The target is a WD-40 repeat-containing protein from Nostocales, possibly a single domain of it. The site is a largely hydrophobic patch of β-strands, bordered by more polar loops. The binder is a nanobody, numbered sequentially along its chain rather than by an antibody scheme.

Target sequence: MFKIYFPTNDLSTVVFSPNHQYVATASADKTARIWEFTNGKEITCMRHEGYVYSVAFSPDSKYLATASADKTARIWEVPSGREISRLTNNDIKTVVFSSDGKYLATTSNDGTVKVWLWRAEDLIQEACNHLTRNLTPEEWQQYLNDESYRT

Starting nanobody: QVQLQESGGGLVQAGGSLRLSCAASGTISSLNIMGWYRQAPGKERELVAGITSSGSTAYADSVKGRFTISRDNAKNTVYLQMNSLKPEDTAVYYCAVANFYRRGRPYMKTYWGQGTQVTVSS

At the outset, the binder's CDR1 and CDR2 meet the target around Val14 and Phe16, while CDR3 lies against target Trp35. Every structure and binding effect described here is a prediction, and nothing has been measured. Each step is compared with the baseline, the best design up to that point.

The first step changes threonine 52 to valine and tyrosine 59 to threonine, both in CDR2. Thr52 hydrogen-bonds to the backbone of target Val14 and packs against Val14 and Phe16, while Tyr59 only grazes target His20. Predicted affinity rises sharply, and this becomes the baseline. Val52 retains only the Val14 packing, and binder Ser54 loses its backbone hydrogen bond. Binder Ala96 and Ala98 take over from Leu47 against target Phe37. This rearrangement does not clearly explain the gain, and neither replacement can be credited alone.

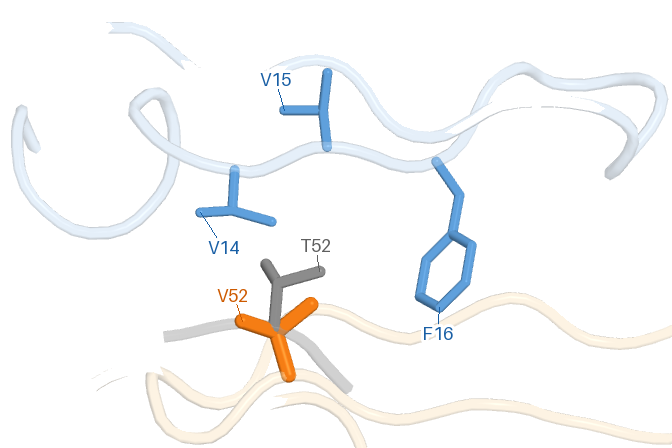
Threonine 52 to valine beside target Val14, Val15 and Phe16, with the old side chain gray, the new one orange and the target blue. Here and below, any dashes link polar atoms that lie close in one sampled model; a bond that most other predictions lack is treated as absent in the text.

Next come serine 54 to phenylalanine and serine 56 to threonine. Both serines brush target Leu11, and Ser54 also brushes Asp10. The variant ranks worse. Phe54 rests on target Asp10, and Thr56 hydrogen-bonds to the Leu11 backbone. Covering a carboxylate with a nonpolar ring may cost more than the new bond returns.

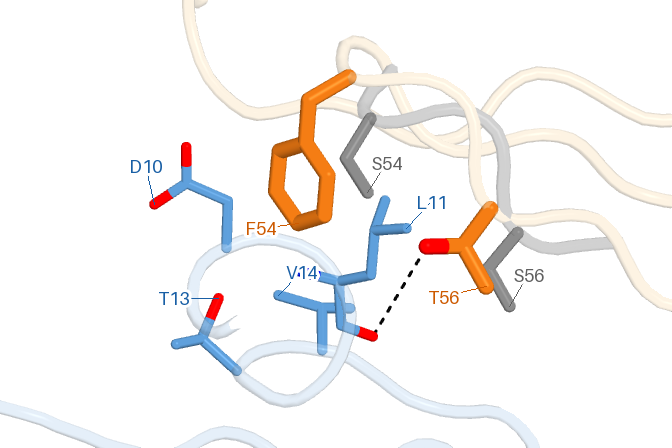
Serine 54 to phenylalanine and serine 56 to threonine near target Asp10, Leu11, Thr13 and Val14.

Serine 56 to lysine is then paired with arginine 102 to lysine in CDR3. The old residues lightly touch target Leu11 and Ser27, respectively. Predicted affinity falls. Neither lysine finds a lasting partner, and binder Phe100 gains packing on target Val14, so the contacts offer little explanation.

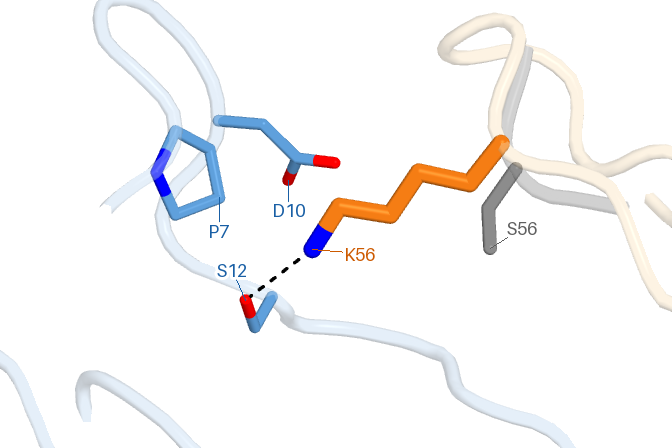
Serine 56 to lysine near target Pro7, Asp10 and Ser12.

The following step changes isoleucine 33 to leucine in CDR1 and methionine 108 to arginine in CDR3. Ile33 sits against target Val14, Phe16, Val23 and Phe37, and Met108 against Trp35, Phe37 and Gly40. The design ranks far worse, and no reliable binding arrangement emerges. A charge in this hydrophobic patch is a plausible cause, as is leucine's different branching.

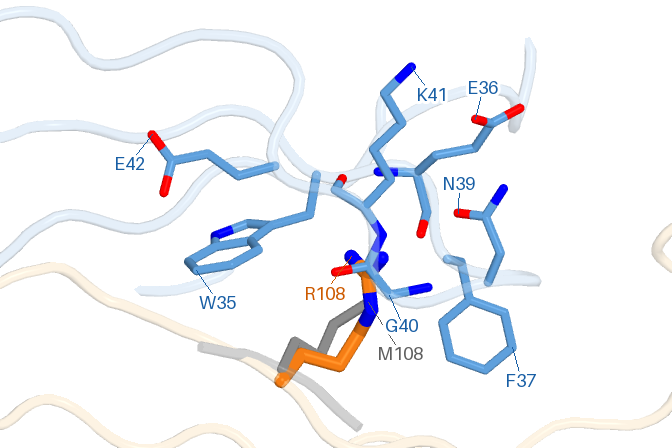
Methionine 108 to arginine, laid onto the earlier pose, near target Trp35, Phe37 and Gly40.

Valine 52 to threonine, a reversal, comes with tyrosine 101 to glutamate. Val52 packs against target Val14, and Tyr101 has no persistent contact. Predicted affinity rises, and both replacements enter the baseline. Binder Thr52 and Ser54 again hydrogen-bond to the target's Val14 backbone, Ser56 packs against Val15, and Leu47 returns to Phe37. Glu101 finds no steady partner. The restored bonds may help, although the replacements are not separated. Valine is evidently not required for a ranking well above the start.

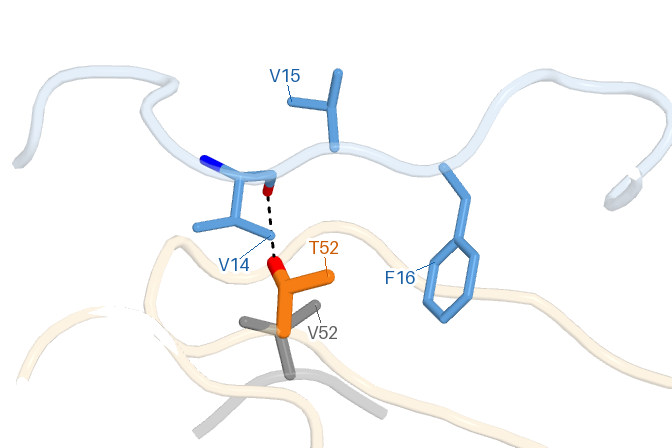
Valine 52 to threonine beside target Val14, Val15 and Phe16.

Asparagine 32 to glycine and threonine 52 to asparagine follow. Asn32 skims target Val14, while Thr52 supplies its hydrogen bond and packs against Val14 and Phe16. Predicted affinity falls steeply. The binder shifts, and Asn52 keeps the bond but loses the packing, while Ser54 loses its own bond. Threonine and valine both carry a methyl-bearing branch that asparagine lacks, which may matter here. Glycine may also loosen CDR1.

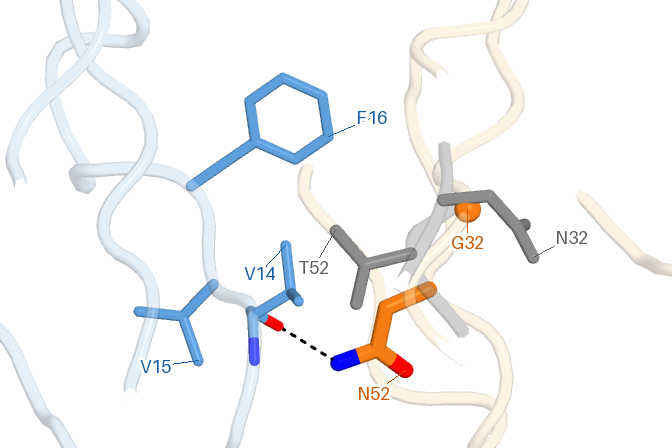
Threonine 52 to asparagine and asparagine 32 to glycine near target Val14, Val15 and Phe16.

In CDR3, the next step makes arginine 102 to methionine and proline 106 to threonine. Arg102 forms a salt bridge with target Asp29, and Pro106 lies against target Arg33 and Trp35. The result ranks worse. Met102 merely rests against Asp29, while Thr106 stays on Trp35 and hydrogen-bonds to Ser27 and Asp29. These polar contacts may gain little because they compete with water, and they may not offset the lost charge pair.

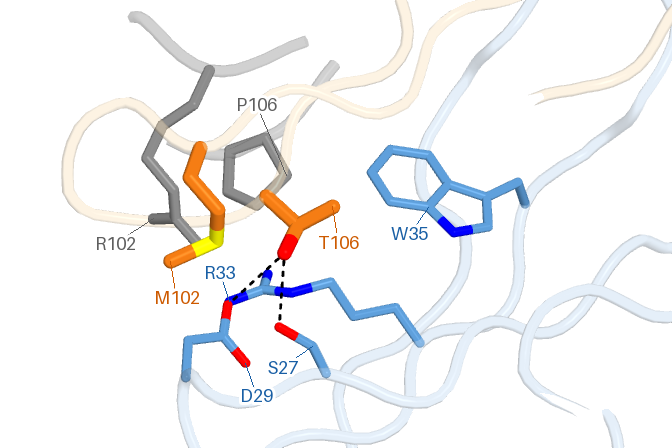
Proline 106 to threonine and arginine 102 to methionine near target Ser27, Asp29, Arg33 and Trp35.

Back in CDR2, the replacements are isoleucine 51 to threonine and alanine 58 to valine. Ile51 is in marginal contact with target Phe16, and Ala58 packs against Phe16 and His20. Predicted affinity falls. Both new residues keep the same partners, so the contacts leave the loss unexplained.

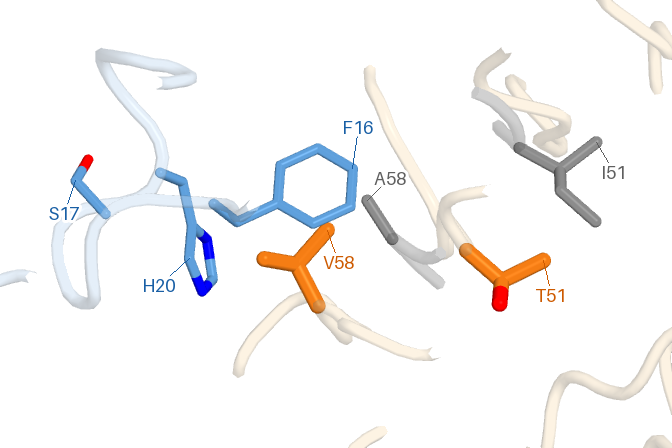
Alanine 58 to valine and isoleucine 51 to threonine beside target Phe16, Ser17 and His20.

Proline 106 to isoleucine then accompanies methionine 108 to tryptophan. Pro106 touches target Arg33 and Trp35, and Met108 touches Trp35 and Gly40. This design ranks better and becomes the baseline. Ile106 packs against Trp35, while Trp108 spans target Val23, Trp35, Phe37 and Gly40. The broad indole probably buries more hydrophobic surface, though the gain belongs to the pair. It comes despite binder Arg102 losing its salt bridge and binder Ile33 leaving target Phe37.

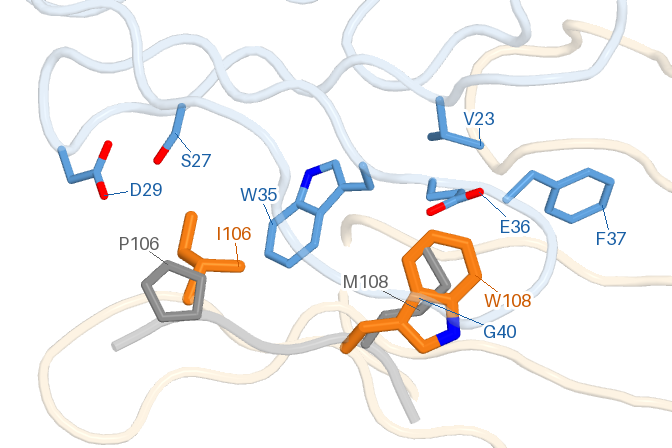
Methionine 108 to tryptophan and proline 106 to isoleucine near target Val23, Trp35, Phe37 and Gly40.

The next replacements are phenylalanine 100 to valine and arginine 102 to leucine. Phe100 lies against target Val14, Thr25 and Trp35, whereas Arg102 now only grazes Asp29. The ranking is much worse, and the complex cannot be placed with confidence. Valine is probably too short to bridge the ring's partners, although Leu102 may contribute.

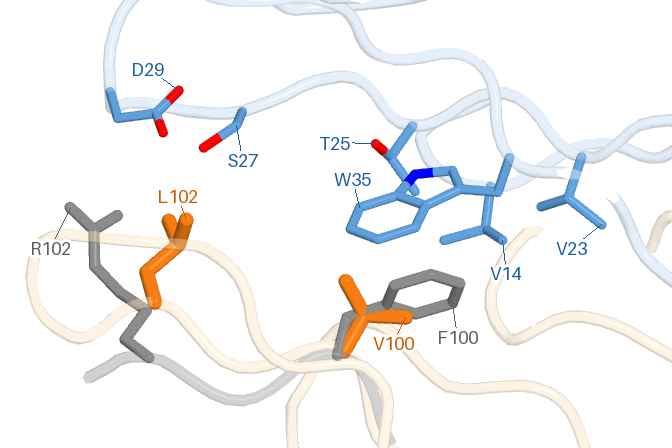
Phenylalanine 100 to valine and arginine 102 to leucine, laid onto the earlier pose, near target Val14, Thr25, Asp29 and Trp35.

Arginine 105 to isoleucine is tried with tyrosine 107 to valine. Arg105 forms a salt bridge with target Glu42, while lying close to the like-charged target Arg33. Tyr107 brushes target Trp35. Predicted affinity drops substantially. Ile105 has no stable contact, and Val107 still only brushes Trp35. The salt bridge may be worth more than the nearby repulsion costs, or Tyr107 may support the loop's shape.

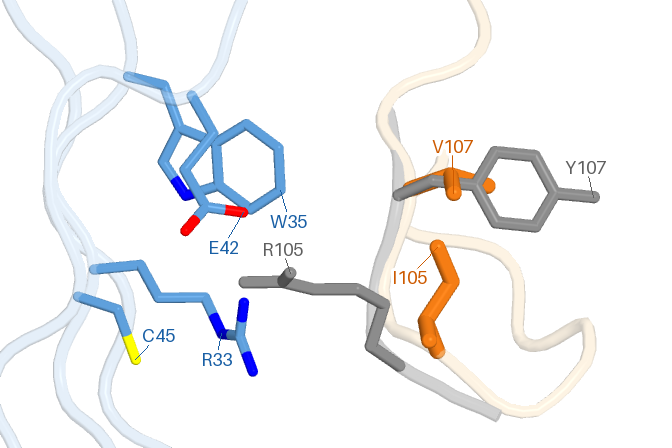
Arginine 105 to isoleucine and tyrosine 107 to valine near target Arg33, Trp35, Glu42 and Cys45.

Isoleucine 33 to leucine returns, now with serine 54 to lysine. Ile33 contacts target Val14, Phe16 and Val23, and Ser54 packs against Ser12 and hydrogen-bonds to the Val14 backbone. The variant ranks far worse, with no dependable pose. Both designs containing Leu33 behave this way, suggesting that isoleucine's shape matters, but each also introduces a long, charged side chain.

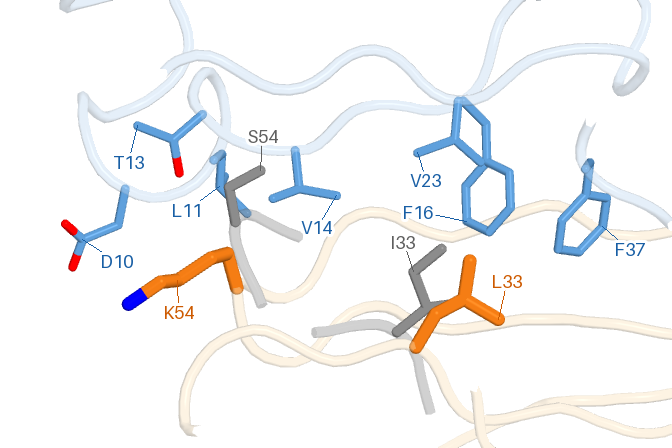
Serine 54 to lysine and isoleucine 33 to leucine near target Thr13, Val14, Phe16 and Val23.

Another step combines glycine 50 to phenylalanine with phenylalanine 100 to tyrosine. Gly50 just reaches target Phe16, while Phe100 bridges Val14, Thr25 and Trp35. There is a large fall in predicted affinity. Phe50 packs against target Phe16 and Phe37, but binder Trp108 loses Phe37, and Tyr100 retains only Trp35. The added ring may crowd the interface, and the hydroxyl may fit poorly in a mostly nonpolar space.

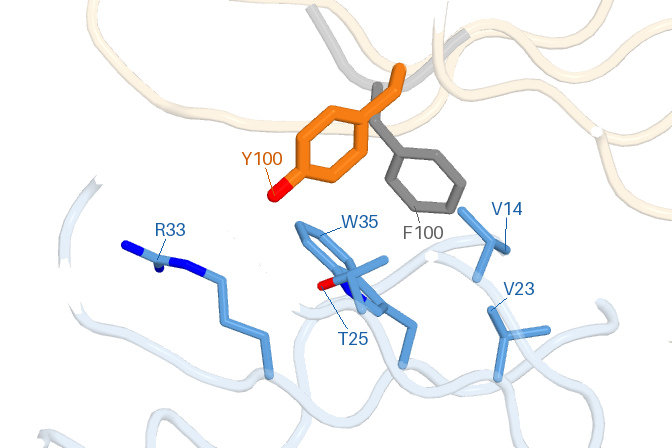
Phenylalanine 100 to tyrosine near target Val14, Val23, Thr25, Arg33 and Trp35.

Glycine 50 to valine comes next, with serine 56 to phenylalanine. Gly50 skirts target Phe16, and Ser56 hydrogen-bonds to that residue's backbone while touching Val15. The design ranks much worse, and its placement is uncertain. Phenylalanine cannot make the serine's bond, and added bulk at either position may hold CDR2 away from the strand.

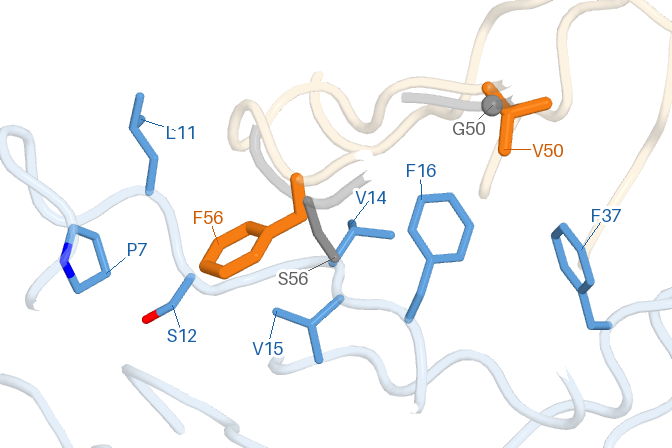
Serine 56 to phenylalanine and glycine 50 to valine near target Val14, Val15, Phe16 and Phe37.

Phenylalanine 100 to threonine and arginine 105 to proline alter CDR3 together. Phe100 contacts target Val14, Thr25 and Trp35, and Arg105 pairs with Glu42. Predicted affinity falls sharply, and no trustworthy pose is found. Losing both the ring and the charge is a likely reason, and proline may also distort the loop.

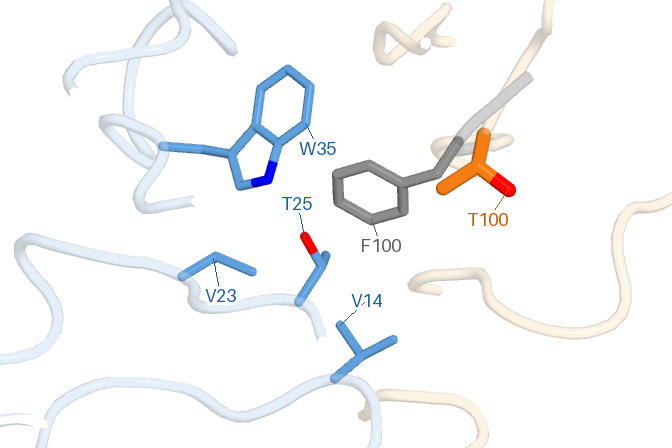
Phenylalanine 100 to threonine, laid onto the earlier pose, near target Val14, Val23, Thr25 and Trp35.

Isoleucine 106 to proline is then combined with tryptophan 108 to leucine. Ile106 rests on target Trp35, and Trp108 covers Val23, Trp35, Phe37 and Gly40. The outcome is a far worse ranking. Pro106 regains target Arg33, but Leu108 reaches only Gly40. Since proline served in earlier baselines alongside Met108, leucine's short reach is the likelier cause.

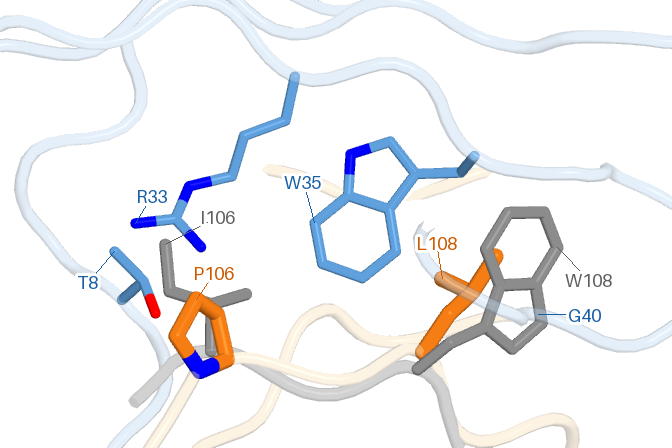
Tryptophan 108 to leucine and isoleucine 106 to proline, with the old binder laid onto the new pose, near target Arg33, Trp35 and Gly40.

Leucine 31 to tyrosine in CDR1 is paired with serine 54 to tyrosine. Leu31 packs against target Val14, and Ser54 touches Ser12 and bonds to the Val14 backbone. Predicted affinity is much lower, and the binder has no well-defined placement. There may be too little room for these rings around Val14.

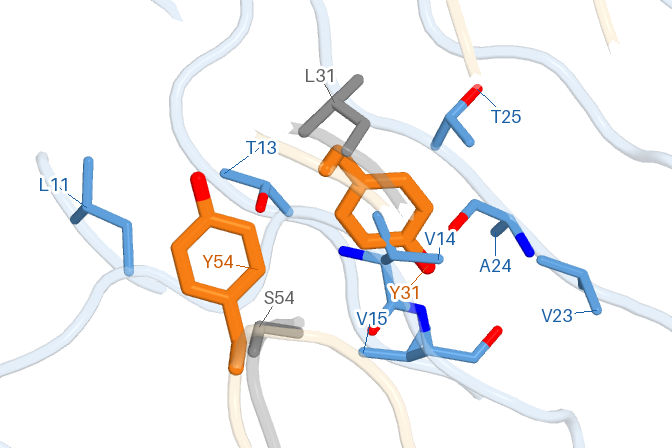
Leucine 31 to tyrosine and serine 54 to tyrosine, laid onto the earlier pose, near target Leu11, Thr13, Val14 and Val15.

Serine 53 to glutamate and serine 56 to leucine form the next step. Ser53 lightly touches target Val14, while Ser56 contacts Val15 and bonds to the Phe16 backbone. The variant ranks far worse. Glu53 has no steady partner, and Leu56 keeps only the Val15 packing. Binder Thr52 and Ser54 also lose their bonds to Val14, suggesting that these neighboring hydrogen bonds depend on a shared close fit.

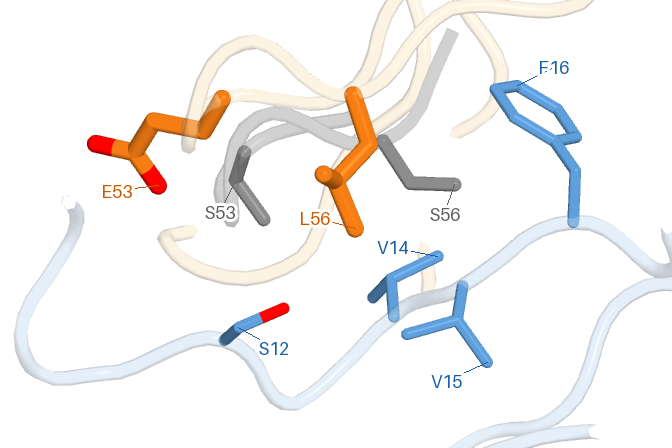
Serine 56 to leucine and serine 53 to glutamate near target Ser12, Val14, Val15 and Phe16.

The best design overall carries tyrosine 59 to threonine, tyrosine 101 to glutamate, proline 106 to isoleucine and methionine 108 to tryptophan. It ranks far better than the start, and its interface is predicted with confidence.

Final nanobody: QVQLQESGGGLVQAGGSLRLSCAASGTISSLNIMGWYRQAPGKERELVAGITSSGSTATADSVKGRFTISRDNAKNTVYLQMNSLKPEDTAVYYCAVANFERRGRIYWKTYWGQGTQVTVSS

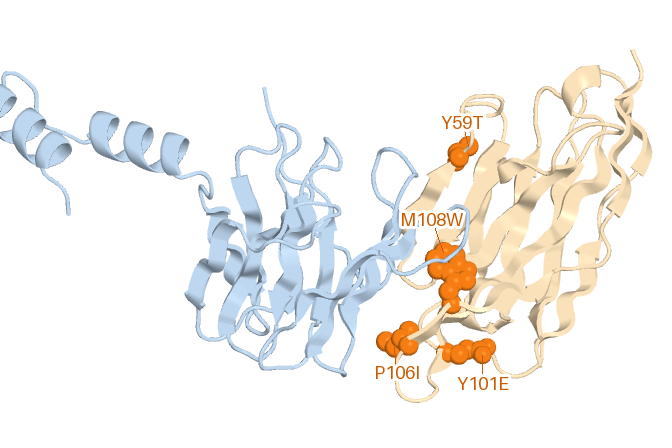
The final complex, with the target pale blue, the binder pale orange and the side chains that differ from the start as orange spheres.

Since every step changes two residues, preferences at single positions remain inferences. Along target Val14 to Phe16, the predictions favor small hydroxyl side chains that can reach the backbone: binder Thr52, Ser54 and Ser56. They also favor keeping Gly50 and Ala58 small, with Leu31 and Ile33 providing hydrophobic packing and framework Leu47 meeting target Phe37. Thr59 and Glu101 are retained, though contacts do not explain any benefit.

Around target Trp35, the predictions favor substantial hydrophobic side chains: binder Phe100, Ile106 and a broad Trp108 that extends to target Val23 and Phe37. At the edge, they favor a positive charge at binder position 105, facing target Glu42. They disfavor bulky or charged replacements along the CDR2 contact, leucine at binder position 33, departures from phenylalanine at 100, and a short or charged side chain at 108.